A phenylalanine juts from a helix of our target, a polyketide cyclase from Alcanivorax, amid greasy side chains bordered by arginines. A 69-residue helical minibinder lies across this patch. All structures and outcomes here are computed, so every verdict on binding is a prediction from a modelled interface, not a measurement.

Target: MYSLAASAIEIECNMAQAYTYASNLEYFSEWFPGVIAIASGNDIPHGNPGKIYHEIVQVPLRGRRRVRITVVQAESPHLQITEGNLPALLPRMEMRFTSLGAHRCTVEWRMYSRRSNGMSRFFILPLARRIMRRRAPHGLAALKALLEGG

Starting binder: SEITKEEVLELMYEAAERAKKEGDTPKFRRLVRKIIKALDDFEKNFDDPDARDKFFDDLEDLLEDFFNN

Folding the sequences together gives this model.
């Protein structure tokens, strides 16, 4: 896989509360840049493997794209991994939560492309990397603000 | 915007130069030449959303054709 971004932040919030909020991707548009809308695509509860979401994301220079997101791994309250079907990128997003005490935690956010073949590494992936490296810290800062009561 | 016109053009032209250095087959050289030609049009028409969309569609098609042989 091709690494697009990695960012981390400390939040003055219980780890389980942070996981419950962040793993519910119906809230993703409230904190991650470029997510226009997102909704559940099946009846599996949030934060569980097999959960599906339908996302509309703003792709810089190209406008809106529809993406189906699948939760491929989840270990509450520590881990959620999702994969999207955006053909140019095939994104994988990983969120890891570590307790620092009853009212503090670390959230690590990582994104990869599952499409690292041939010429993509020269054109599409470096462009996506530049964009995601800017989005990631702003997204985590917004998540922190929401969880800390803003 | 999370990325500027100048940054996009810088990345795309740098990618073309890196691609030229990484491959030397006739197929690879033809692909890079097509991309450079498309980049010239993209730069000239950057403010036109239809022209930007065309560039990325053409780029995706070129990469798909090369990747799938």
């Amino acid at each position: 896989m091709y690494s697009l971004a990695a960012s981390a932040i400390e939040i003055e919030c219980n780890m389980a509360q942070a996981y419950t909020y962040a793993s519910n991707l119906e809230y993703f548009s409230e904190w991650f840049p470029g997510v226009i809308a997102i909704a559940s695509g099946n009846d599996i509860p949030h934060g569980n493997p097999g959960k599906i979401y339908h996302e509309i994301v703003q792709v810089p220079l190209r406008g809106r794209r529809r993406v189906r997101i699948t939760v491929v791994q989840a270990e509450s309250p520590h881990l959620q991994i999702t994969e999207g079907n955006l053909p140019a990128l095939l994104p994988r997003m990983e969120m890891r939560f570590t307790s620092l005490g009853a009212h503090r935690c670390t959230v690590e956010w990582r994104m990869y492309s599952r499409r690292s073949n041939g010429m993509s590494r020269f054109f599409i992936l470096p462009l996506a990397r530049r964009i995601m490296r800017r989005r990631a810290p702003h997204g985590l800062a917004a998540l922190k603000a929401l969880l800390e009561g803003g | 915007s999370e990325i500027t016109k100048e940054e996009v053009l810088e990345l795309m032209y740098e990618a073309a130069e890196r691609a030229k250095k990484e491959g030397d087959t006739p197929k690879f050289r033809r692909l890079v030449r097509k991309i450079i030609k498309a980049l010239d049009d993209f730069e000239k028409n950057f403010d036109d959303p239809d022209a930007r969309d065309k560039f990325f569609d053409d780029l995706e098609d070129l990469l798909e054709d090369f990747f799938n042989n």

That phenylalanine is the target's Phe123. Each design makes one edit to the binder and is compared with the parent, the best design so far.

The binder's Arg18, in helix 1, rests against the target's Phe122. Does p.Arg18Glu compromise binding?

Prediction: Yes, binding is compromised. Glu18 still meets Phe122, while the binder's Ile3 shifts from the target's Arg130 and Ile131 to Leu61 and Leu127. An aromatic face probably suits arginine's positive charge better than an acid.

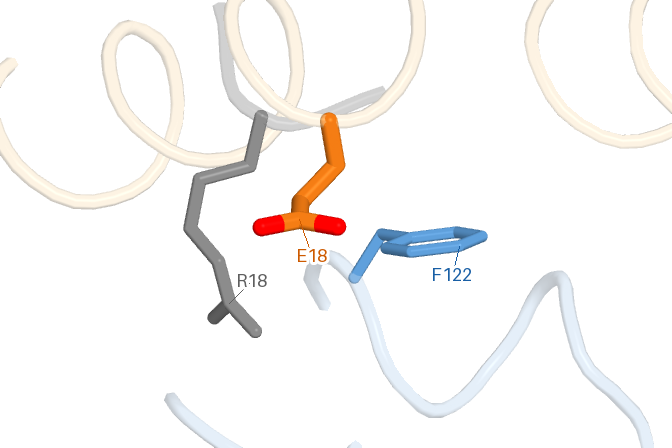
The edit p.Arg18Glu beside Phe122, with the old side chain gray, the new one orange and target residues blue. The close-ups each come from a single predicted structure, whose polar contacts are dashed; a bond that most other predictions lack is treated as absent in the text.

The binder's Glu2, in the opening loop, makes a backbone hydrogen bond with the target's Arg134 and a salt bridge with Arg135. Is p.Glu2Ile better, worse or the same for binding?

Prediction: Much worse. No reliable bound arrangement emerges. Losing the charge pair may contribute, but there are no contacts to confirm it.

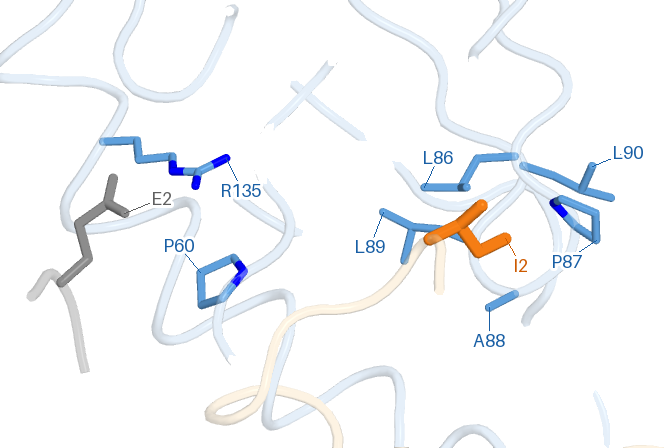
The p.Glu2Ile variant, overlaid on the earlier pose, near target Pro60, Ala88 and Arg135.

In helix 3, the binder's Phe56 nestles against the target's Leu61, Arg62 and Leu127. Would p.Phe56Gln be worth keeping?

Prediction: No, binding declines sharply, and the binder cannot be placed with confidence. A polar amide presumably cannot replace a ring that bridges the target's loop and helix.

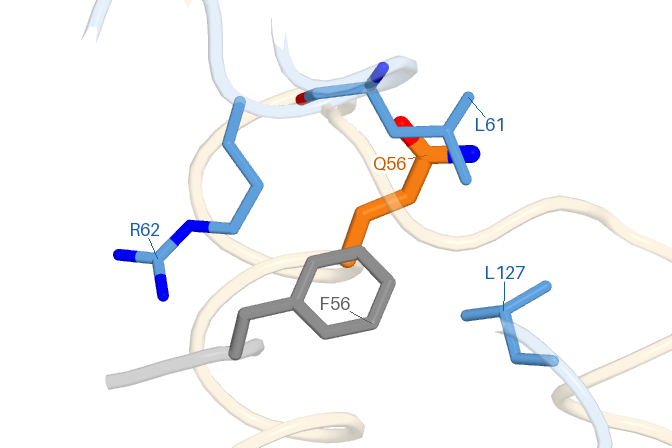
The p.Phe56Gln variant, overlaid on the earlier pose, with target Leu61, Arg62 and Leu127.

The binder's Ala15, in helix 1, touches the target's Phe122 and Phe123. How would p.Ala15Gly change the interaction?

Prediction: It would strengthen it, and this design becomes the parent. Gly15 only grazes the rings, and the binder's Asp53 gains a backbone hydrogen bond with the target's Arg62. Glycine usually destabilizes helices, but removing the methyl may let the partners settle more comfortably.

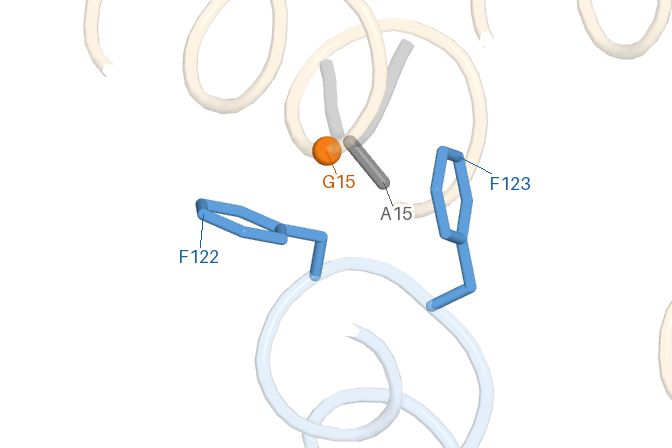
The edit p.Ala15Gly beside target Phe122 and Phe123.

In this parent, the binder's Glu2 still engages the target's Arg134 and Arg135. How would you rate p.Glu2Ile now?

Prediction: Neutral, most likely, so the parent stays. Ile2 keeps the backbone bond and lies against the target's Pro60, Ile131, Arg134 and Arg135. Packing may offset the lost salt bridge, though the contacts do not explain why the same edit fares so differently with Ala15.

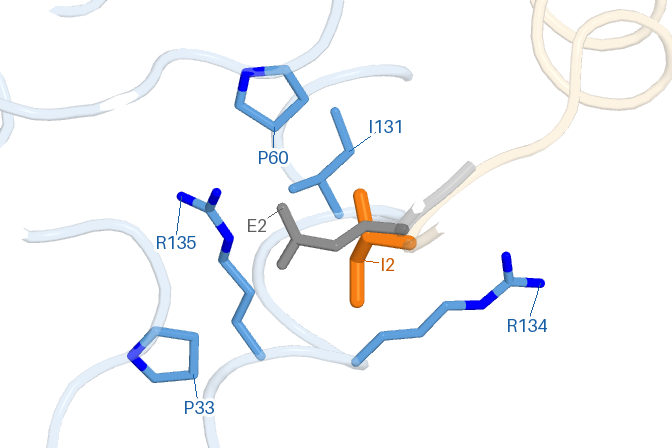
The edit p.Glu2Ile among target Pro60, Ile131, Arg134 and Arg135.

The binder's Glu60, in helix 3, leans on the target's Ile124. Does p.Glu60Tyr compromise binding?

Prediction: Yes, severely. Tyr60 reaches the target's Ala88 as well as Ile124, but the binder's Arg52 and Asp53 lose their backbone hydrogen bonds with the target's Leu61 and Arg62. With arginines nearby, the acid is probably worth more than added packing.

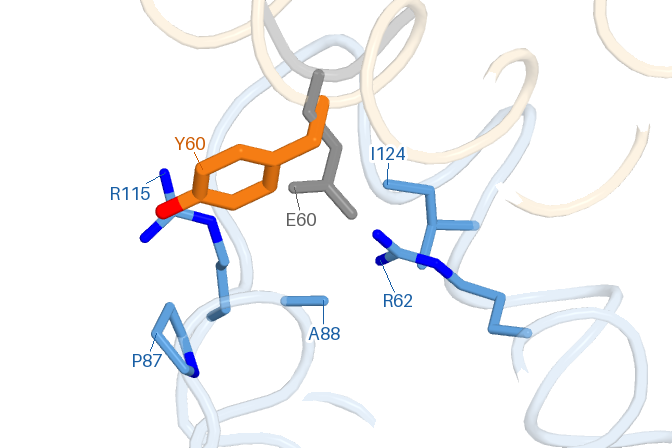
The edit p.Glu60Tyr near target Arg62, Ala88, Arg115 and Ile124.

Further along helix 3, the binder's Leu63 contacts the target's Met119. Is p.Leu63Ile better, worse or the same?

Prediction: Better, and it joins Gly15 in the parent. Ile63 also contacts Met119. The differently branched chain may fit more snugly, but the contacts show no reason for the gain.

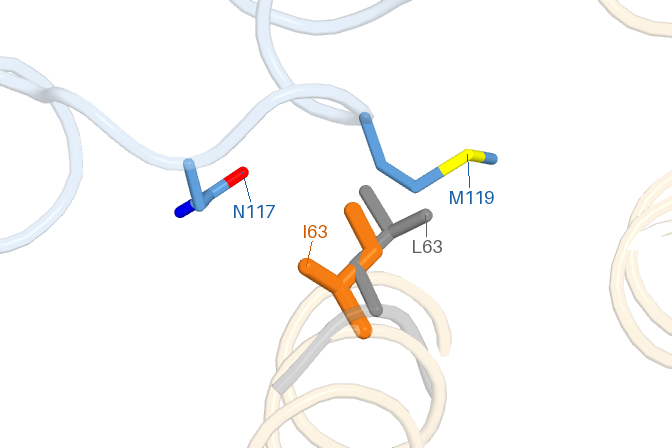
The edit p.Leu63Ile beside target Asn117 and Met119.

The binder's Val8, in helix 1, touches the target's Leu61. If p.Val8Phe were adopted, would it be worth keeping?

Prediction: No, binding falls steeply. Phe8 adds the target's Leu127, but the binder's Glu7 loses its salt bridge with the target's Arg130, and the binder's Ile3 slips off Arg130 and Ile131. The ring probably crowds its neighbours out of position.

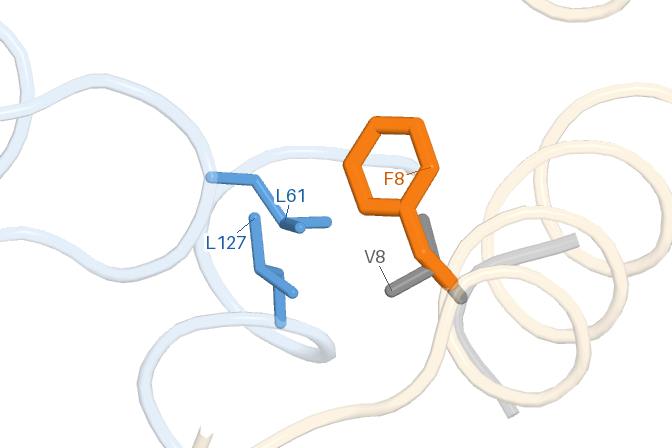
The edit p.Val8Phe with target Leu61 and Leu127.

In the current parent, the binder's Glu60 forms a salt bridge with the target's Arg115. How would p.Glu60Pro change the interaction?

Prediction: It would greatly weaken it. Pro60 meets the target's Ala88 and Ile124 but cannot pair with arginine. Losing the charge is again a plausible cause, and proline, lacking a backbone NH, may also distort helix 3.

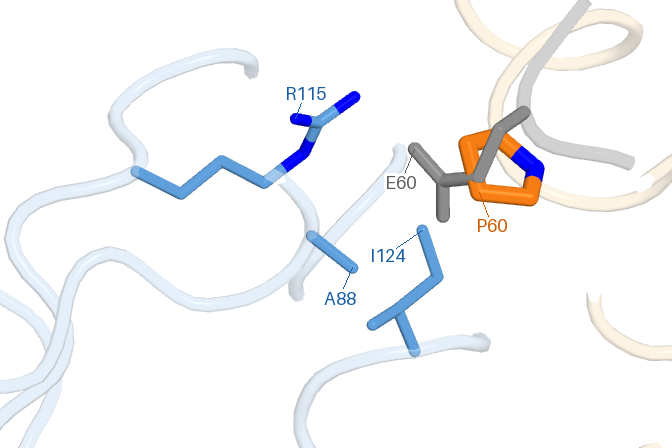
The edit p.Glu60Pro with target Ala88, Arg115 and Ile124.

Near the end of helix 3, the binder's Phe67 covers the target's Asn117, Gly118 and Met119. How would you rate p.Phe67Trp?

Prediction: Neutral, most likely, and the parent is unchanged. Trp67 keeps Asn117 and Gly118, while the binder's Phe66 takes over Met119. A larger ring seems to add nothing here.

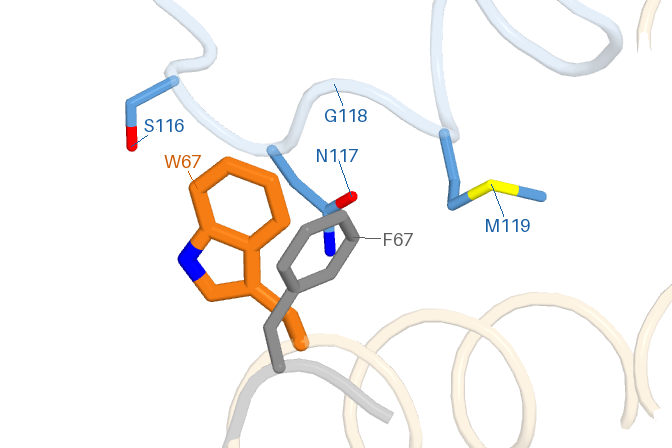
The edit p.Phe67Trp beside target Asn117, Gly118 and Met119.

The binder's Asp53, in helix 3, forms salt bridges with the target's Arg62 and Arg65, plus a backbone hydrogen bond with Arg62. Does p.Asp53Tyr compromise binding?

Prediction: Yes, badly. Tyr53 merely lies against the target's Leu61 and Arg62, and the binder's Arg52 lets go of Leu61. The binder's Glu60 picks up Arg62, but this apparently cannot replace an acid placed between the arginines.

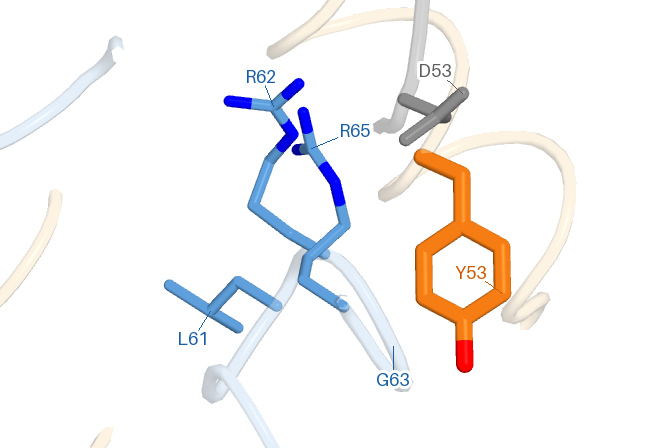
The edit p.Asp53Tyr with target Leu61, Arg62 and Arg65.

Return to the binder's Glu60, paired with the target's Arg115. Is p.Glu60Trp better, worse or the same?

Prediction: Far worse. Trp60 spreads across the target's Val59, Pro60, Arg65, Leu86, Ala88 and Ile124, yet the binder's Val8 and Phe46 lose the target's Leu61, as does the hydrogen bond from the binder's Arg52. Like tyrosine and proline, tryptophan removes the acid, and its bulk probably displaces neighbouring contacts too.

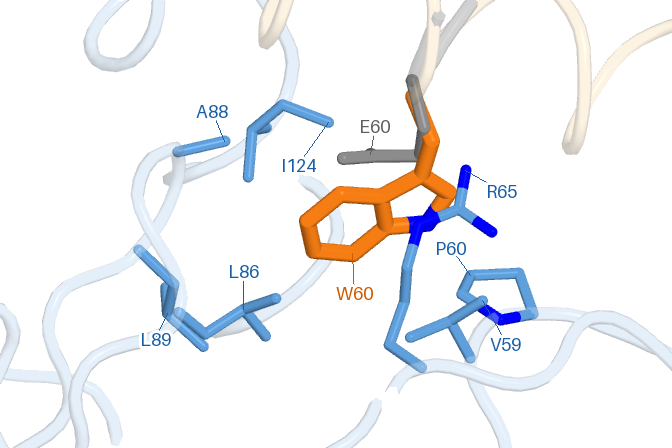
The edit p.Glu60Trp, with the old binder overlaid on the new pose, among target Val59, Pro60, Arg65, Leu86, Ala88 and Ile124.

Consider again the binder's Asp53, which holds the target's Arg62 and Arg65. Would p.Asp53Leu be worth keeping?

Prediction: No, binding drops heavily. Leu53 touches only Arg62, and the binder's Arg52 again loses its hydrogen bond to the target's Leu61. Leucine is close to aspartate in shape, so missing charge, rather than bulk, probably explains both results here.

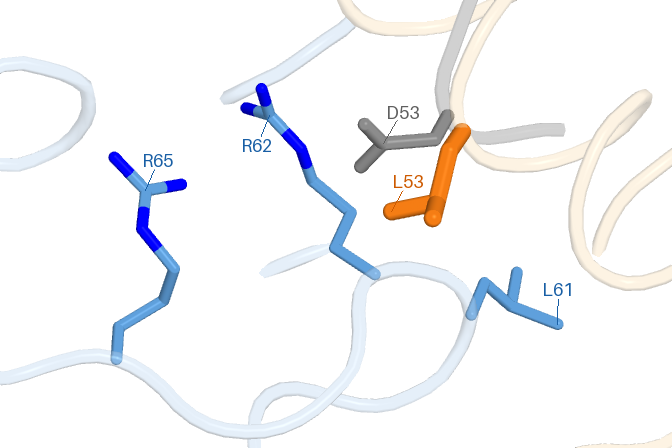
The edit p.Asp53Leu with target Leu61, Arg62 and Arg65.

In helix 1, the binder's Glu7 pairs with the target's Arg130 and Arg134. How would p.Glu7Val change the interaction?

Prediction: It would weaken it drastically, leaving no trustworthy model of the complex. Short, uncharged valine cannot form those salt bridges, which likely anchor this end of the binder.

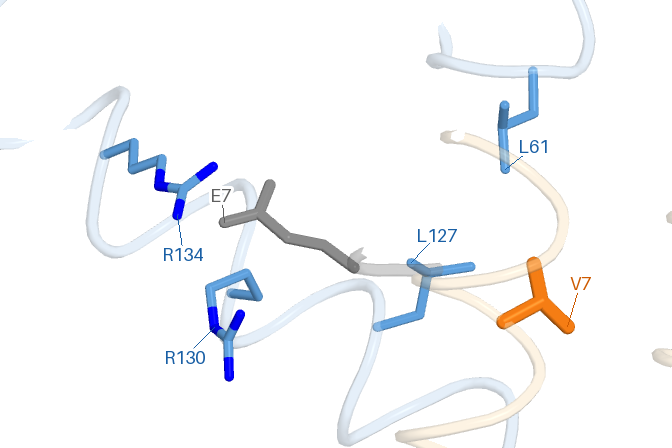
The p.Glu7Val variant, overlaid on the earlier pose, with target Leu61, Leu127, Arg130 and Arg134.

The binder's Leu39, in helix 2, only brushes the target's Phe123. How would you rate p.Leu39Tyr?

Prediction: Harmful, most likely. Tyr39 makes no lasting contact with the target, and the binder's Val8 and Phe46 lose the target's Leu61. The effect is probably indirect, with the larger ring disturbing how the binder's helices fit together.

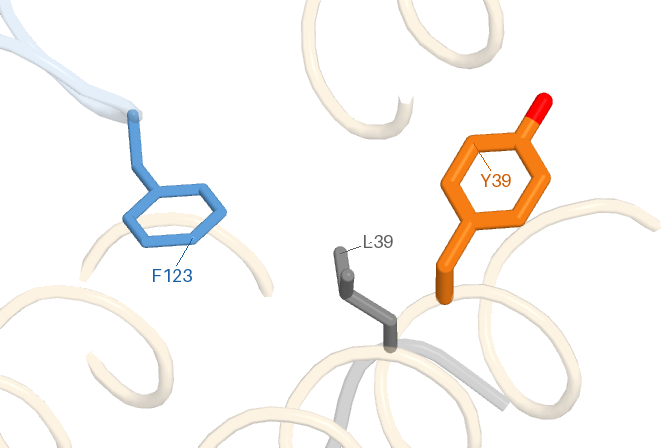
The edit p.Leu39Tyr near target Phe123.

The binder's Phe67 still lies over the target's Asn117, Gly118 and Met119. Does p.Phe67Asp compromise binding?

Prediction: It doesn't; it strengthens it greatly, and the edit is kept. Asp67 touches Gly118 and hydrogen bonds to the backbone of Met119, where a target helix begins. Helix starts expose NH groups, so aspartate probably caps this one, as neither phenylalanine nor tryptophan can.

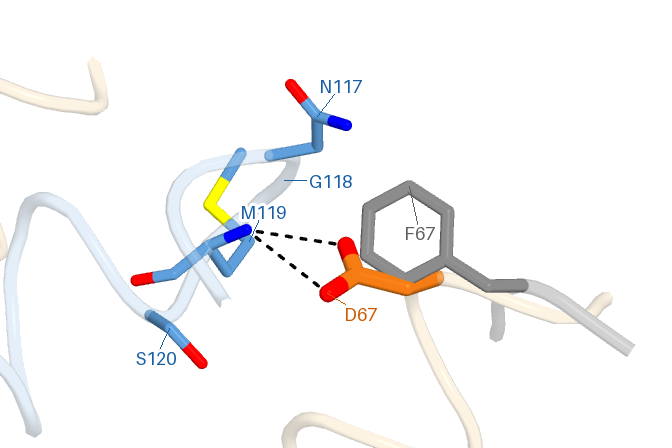
The edit p.Phe67Asp with target Asn117, Gly118, Met119 and Ser120.

This design is the best overall. It carries p.Ala15Gly, p.Leu63Ile and p.Phe67Asp, has a confidently modelled interface, and is predicted to bind far better than the start.

Final binder: SEITKEEVLELMYEGAERAKKEGDTPKFRRLVRKIIKALDDFEKNFDDPDARDKFFDDLEDLIEDFDNN

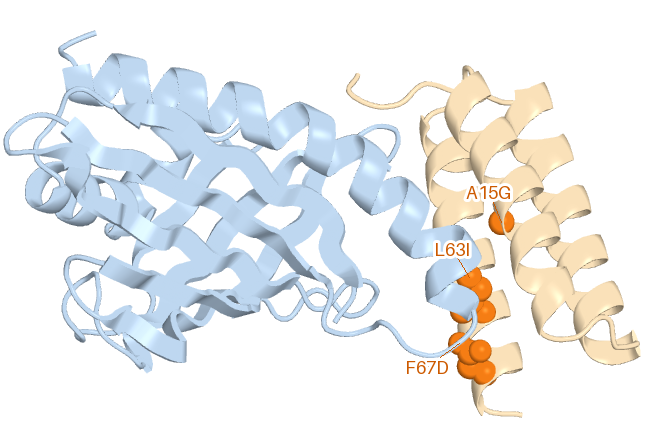
The final complex, with the target pale blue, the binder pale orange and the changed side chains as orange spheres.

So what does this target want? The predictions favor a closely fitted hydrophobic centre. The binder's Phe56 spans the target's Leu61 and Leu127, and its Ile63 meets Met119 and Phe123, supported by the binder's untested Leu11, Met12 and Leu59. Facing the target's Phe122, they favor glycine at binder position 15 and arginine over glutamate at 18.

Around that centre they favor acids: binder Glu7 for the target's Arg130 and Arg134, Asp53 for Arg62 and Arg65, Glu60 near Arg62 and Arg115, and Asp67 for the backbone of Met119. The value of binder Glu2 depends on the parent. They disfavor uncharged replacements at binder positions 7, 53 and 60, a polar amide at 56, and bulky rings at 8 and 39. Touching more of the target is not enough if the salt bridges and hydrogen bonds give way.